# Tuning a minibinder against Cyclase

The target was Cyclase.

Target sequence: MGGVVSHFEITTVLSASPSQVFDACLDVEAHTRSMASSRERAVGGNTRGRLAVGEMVTFQARHFGVTWQLTARITSWNPPHSFVDEQEAGPFQYWRHVHHFEPHGQGDTLMTDVIDFASPLGPLGRLADVTVLNWYMPRLVRSRNAYLAATL

Starting minibinder sequence: QAGVRVQDGVKNTLPLELMYLARAVVKAYERGGEGAREYAEKLAEKIEDPEELEKVEFQIRHMARDPEEAEEVIRIVREAYRRKQ

All structures and binding outcomes here were computed predictions, with nothing measured in the lab.

## 1. Q7N

Set against the starting design, Q7N was predicted to bind better. This binder loop residue only grazed the target's E9, I10 and T11, whether as glutamine or as the shorter asparagine, so the contacts did not explain the gain. The candidate became the working design.

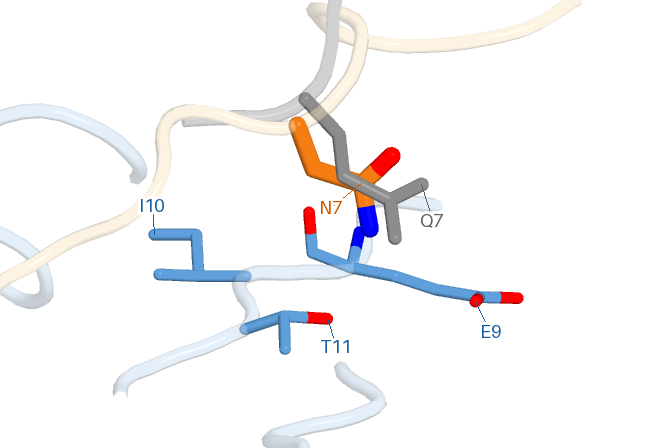
Q7N, with the old side chain in gray, the new one in orange and target residues E9, I10 and T11 in blue. These views use one predicted model apiece and draw its polar contacts as dashes; a bond that most other predictions lack is treated as absent in the text.

## 2. K11R/F58L

With K11R/F58L, predicted engagement with the target faded. In the binder, K11 had paired its backbone with that of the target's H7, while F58, on the third helix, lay against the same histidine. The candidate could not be placed reliably on the target, so its new contacts were unknown. Neither mutation was kept.

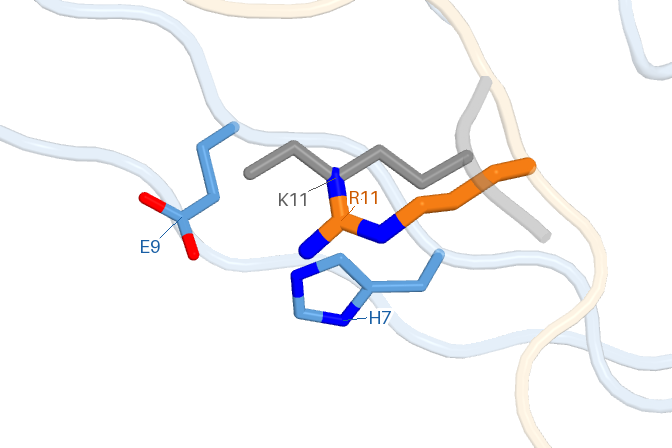
K11R beside target residues H7 and E9.

## 3. V4F/F58M

When V4F/F58M was made, modelled binding was far poorer, and the pair was dropped. The binder's V4, on its first strand, had nestled against R142, N145 and A146 on a target helix. Phenylalanine may have been too bulky there, but the binding position was uncertain, and the binder had also lost the F58 ring beside the target's H7.

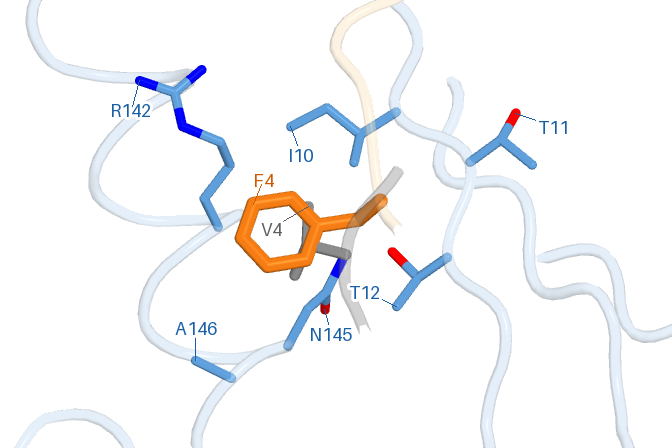
V4F among target residues I10, T11, T12, R142, N145 and A146.

## 4. G9L/P15H/Q59Y

Compared with the working design, G9L/P15H/Q59Y was far inferior in predicted binding. The binder's Q59 had hydrogen-bonded to the target's H7 and D116, a role that a large tyrosine might fill poorly. Binder residues G9 and P15 had hardly met the target, though glycine and proline often shape a backbone. No dependable complex emerged to sort out these possibilities, and all three mutations were discarded.

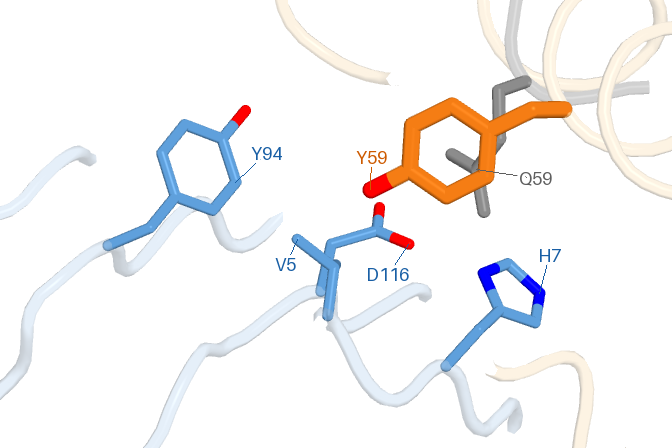
Q59Y with target residues V5, H7, Y94 and D116.

## 5. K11F/H62D

K11F/H62D was expected to loosen the binder's hold. Its F11 rested against the target's H7 and F8 but lacked K11's backbone pairing with H7. Its D62 kept a backbone hydrogen bond to the target's R96, yet lost histidine's packing on V114 and brought a negative charge near D116. Charge repulsion and lost strand pairing were both plausible costs, and the working design stood.

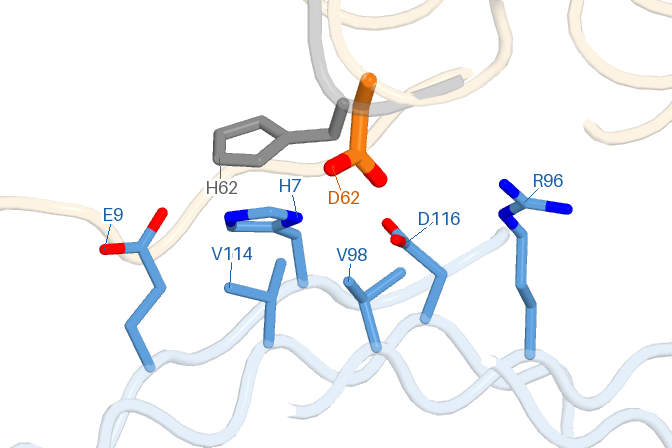
H62D with target residues including R96, V114 and D116.

## 6. K11R

With K11R alone, computed binding was poorer. Arginine preserved both the positive charge and the backbone pairing with the target's H7. Elsewhere, binder V6 gained contact with target I10, while binder V10 lost contact with target S6. That exchange offered no clear reason for the decline, and the candidate was set aside.

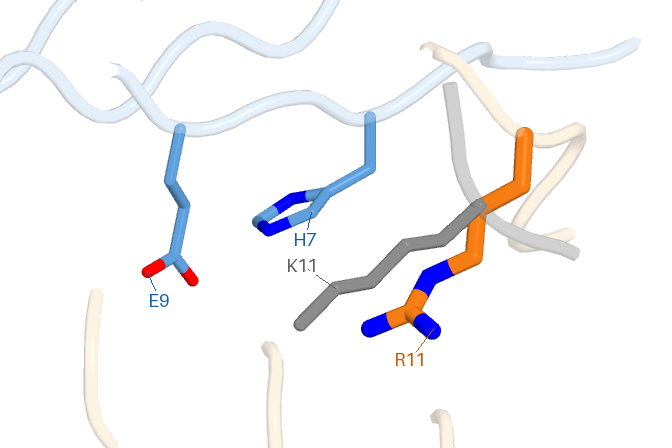
K11R near the target's H7 and E9.

## 7. A2L/F58R

Against the working design, A2L/F58R came out inferior in modelled binding and was not kept. The binder's A2, in a loop at its start, had only brushed the target's V13, S15 and A149. F58R replaced the ring beside the target's H7 with a flexible, charged chain. Without a trustworthy arrangement of the complex, neither mutation could be singled out.

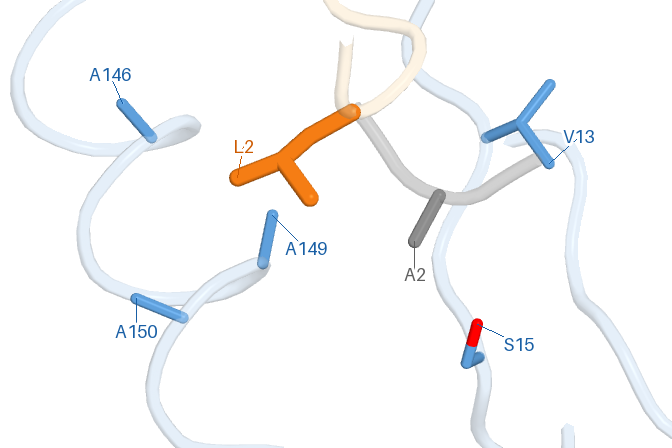
A2L with target residues V13, S15, A146, A149 and A150.

## 8. K11R/Q59R/H62W

With K11R/Q59R/H62W, predicted engagement intensified. Where the binder's Q59 had hydrogen-bonded to the target's H7 and D116, R59 formed a salt bridge with D116, lay against H7 and hydrogen-bonded to the backbone of V5. Arginine's reach and positive charge seemed well suited to this acidic spot.

The binder's W62 retained the backbone hydrogen bond to the target's R96, and its larger ring covered V98 and H100 as well as V114. Binder R11 still paired with target H7. Since K11R alone had fared worse, the two helix mutations were the likelier source of the gain. All three entered the working design.

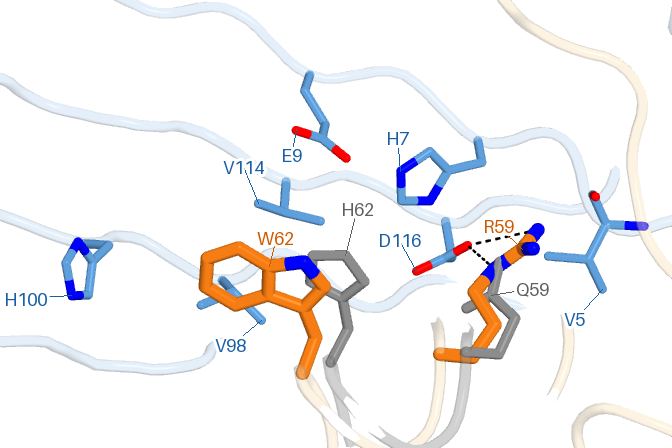
H62W and Q59R with target residues including V5, H7, V98, H100, V114 and D116.

## 9. R23Q

Making R23Q left expected binding comparable. On the binder's first helix, R23 had formed a salt bridge with the target's E86 while sitting near the positively charged R96. Glutamine instead packed against and hydrogen-bonded to the target's Y94, and some contacts around the binder's first strand slipped away. Gains and losses may have cancelled, and the working design kept R23.

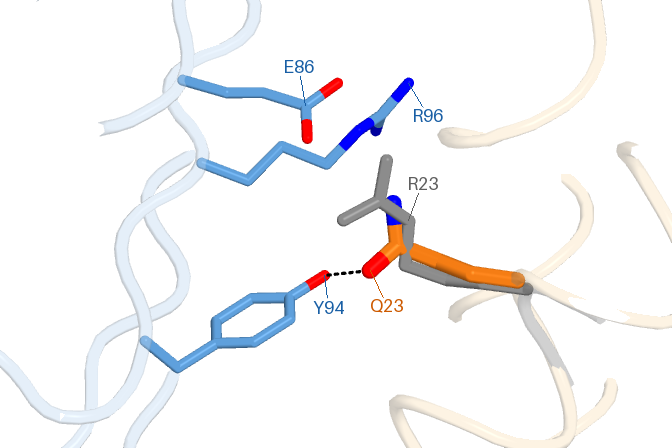
R23Q with target residues E86, Y94 and R96.

## 10. N7E/R59I

Next to the working design, N7E/R59I was predicted to be a far inferior binder, and it was discarded. Isoleucine could not reproduce R59's salt bridge to the target's D116 or its hydrogen bond to V5, which may have been costly. However, the binder's N7, by then hydrogen-bonded to the target's R142, changed too, and the modelled complex was too uncertain to interpret.

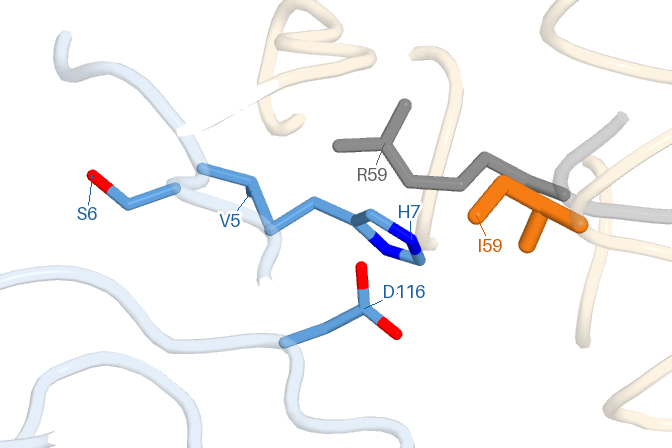
R59I with target residues V5, S6, H7 and D116.

## 11. K55R/F58S

K55R/F58S strengthened computed engagement. Binder position 55 made no lasting target contact as lysine or arginine, and S58 gave up phenylalanine's packing on the target's H7. The binder's N12 gained backbone pairing with H7, while a few contacts elsewhere were lost. Removing the ring may have let the strands settle together, though neither mutation was tested alone. Both were carried forward.

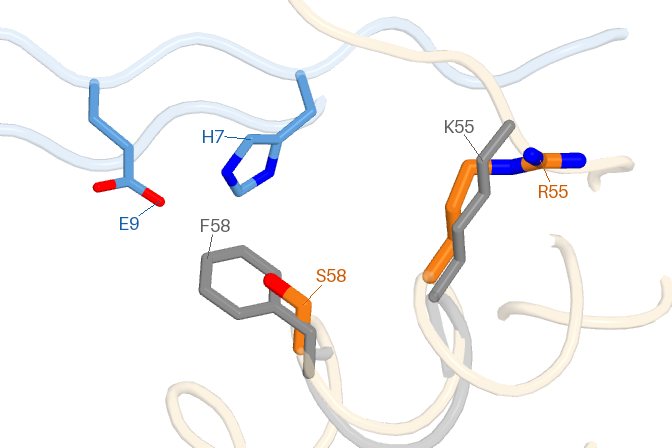
F58S and K55R with target residues H7 and E9.

## 12. W62H

When W62H restored the original histidine, predicted binding was far poorer. The backbone hydrogen bond to the target's R96 and the contact with V114 survived, but packing on V98 and H100 disappeared. New contacts elsewhere apparently did not compensate. This single mutation isolated tryptophan's value and suggested that its broad ring mattered for covering the target's sheet. W62 stayed.

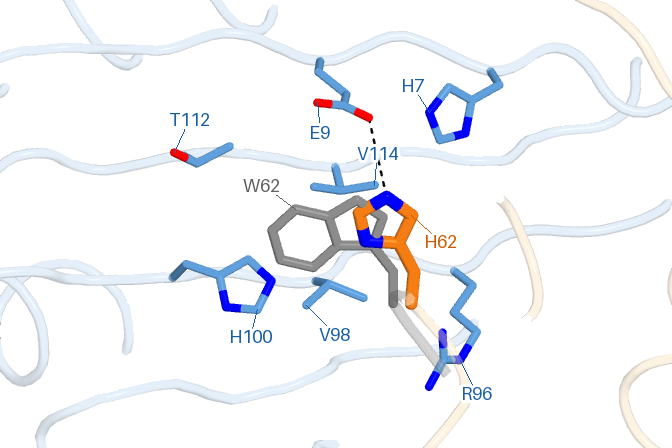
W62H with target residues including R96, V98, H100 and V114.

## 13. T13S/M19F/R59K

Set against the working design, T13S/M19F/R59K showed far inferior computed binding and was dropped. Binder T13 had touched target S6, and binder M19 had fitted against target V5, Y94 and D116. A rigid phenylalanine might not fit where methionine could bend, and lysine kept R59's charge without its branched hydrogen-bonding group. With no reliable placement of the candidate, these remained guesses.

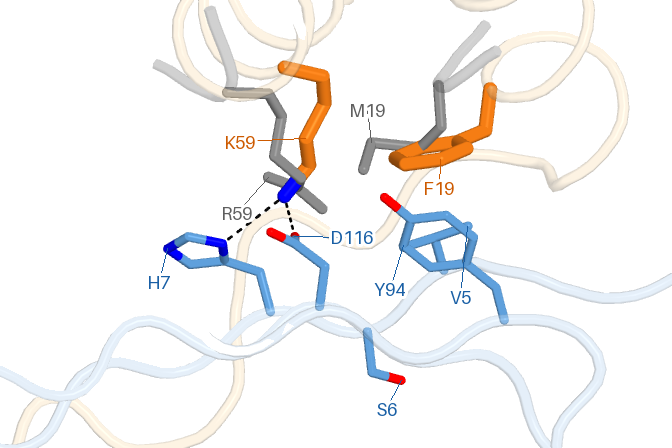
R59K and M19F with target residues V5, S6, H7, Y94 and D116.

## 14. L14H/L16Q/R23G

With L14H/L16Q/R23G, modelled engagement faded sharply. The binder's L14 and L16 had made backbone hydrogen bonds with the target's V5 and G3, respectively, and L16 had also packed against G3, V5 and Y94. Polar replacements may have disturbed this region, while glycine removed the side chain that reached the target's E86 and could have loosened the binder's helix. The new contacts could not be established, and the working design was unchanged.

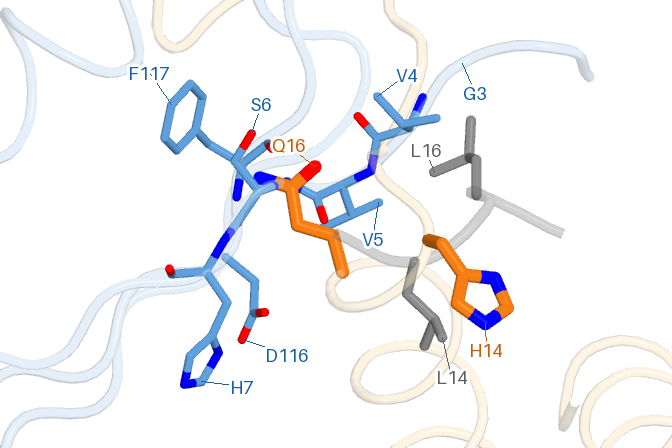
L16Q and L14H, overlaid on the earlier design's pose, with target residues including G3, V4, V5 and D116.

## 15. L16F

With L16F in place, predicted binding was about the same. Phenylalanine kept the backbone pairing with the target's G3 and the packing on V5 and Y94, and it also reached M1. Meanwhile, the binder's Y20 and R23 stopped packing on the target's Y94. The site appeared to tolerate a larger hydrophobic group without rewarding it, so L16 remained.

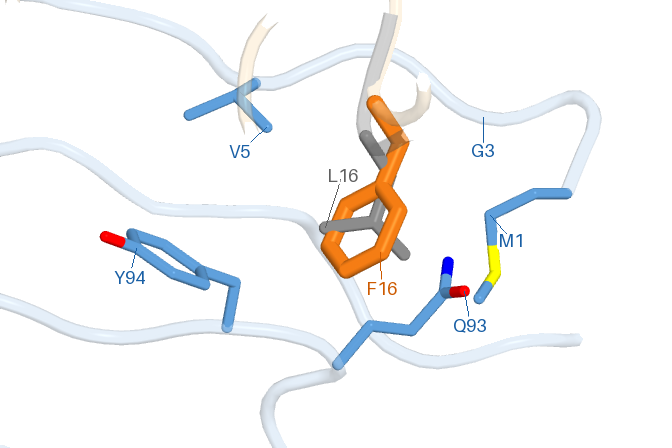
L16F with target residues M1, G3, V5, Q93 and Y94.

## 16. R23Q/E68R

Compared with the working design, R23Q/E68R was superior in predicted binding, and both mutations were kept. The binder's Q23 again traded the salt bridge to target E86 for hydrogen bonding and packing with Y94, removing a positive charge near R96. Position 68, on the binder's fourth helix, had no consistent target contact before or after. Because R23Q alone had made little difference earlier, the gain might have come from E68R, from the combination, or from the intervening K55R/F58S changing the context.

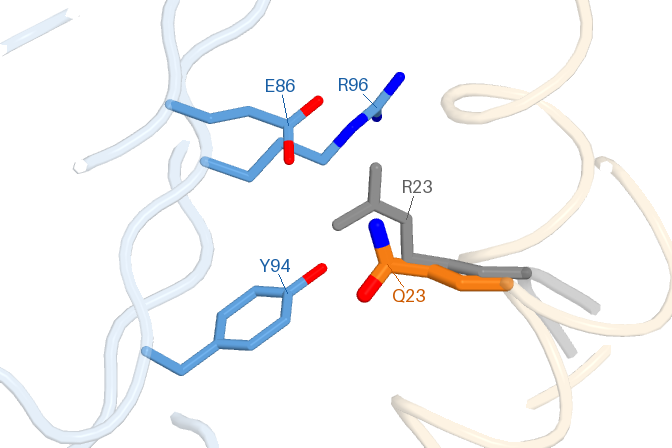
R23Q beside the target's E86, Y94 and R96.

## The resulting design

Candidate 16 was the best overall and was predicted to bind far better than the start, in a confidently modelled complex. It carried Q7N/K11R/R23Q/K55R/F58S/Q59R/H62W/E68R.

Final sequence: QAGVRVNDGVRNTLPLELMYLAQAVVKAYERGGEGAREYAEKLAEKIEDPEELERVESRIRWMARDPREAEEVIRIVREAYRRKQ

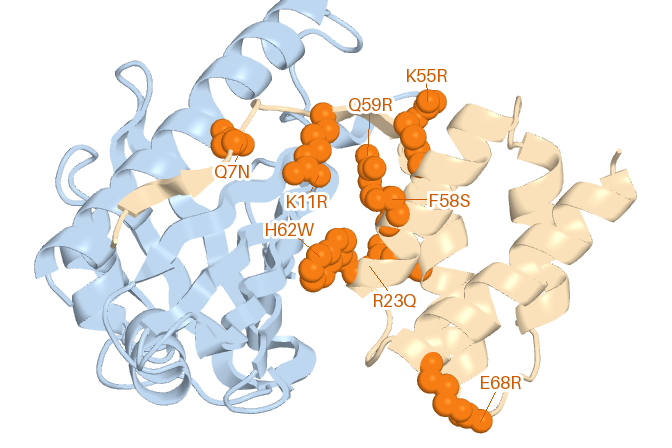
The final complex, with the target in pale blue, the binder in pale orange and side chains that differ from the start as orange spheres.

## What this target wants from a binder

The predictions favored a binder that paired its backbone along the target's G3 to V13 stretch, using binder positions 3, 5, 6, 11, 12, 14 and 16. Hydrophobic side chains flanked that pairing: binder V4 met target R142 and N145, while binder L16 and M19 met target V5 and Y94. Leucine and phenylalanine served about equally at 16. The binder's Y20 and neutral, polar Q23 also gathered on target Y94, and asparagine was preferred to glutamine at binder position 7.

The clearest preference was for tryptophan at binder position 62, spread over the target's V98, H100 and V114. Arginine at 59 appeared to complement the target's D116, although it was never tested alone. An aromatic ring at binder position 58 was dispensable.

The predictions argued most directly against shrinking W62 to histidine. More tentatively, since these mutations came in groups, they disfavored an acid at binder position 62, bulky rings at 4 or 19, polar residues at 14 and 16, and tyrosine, isoleucine or lysine at 59.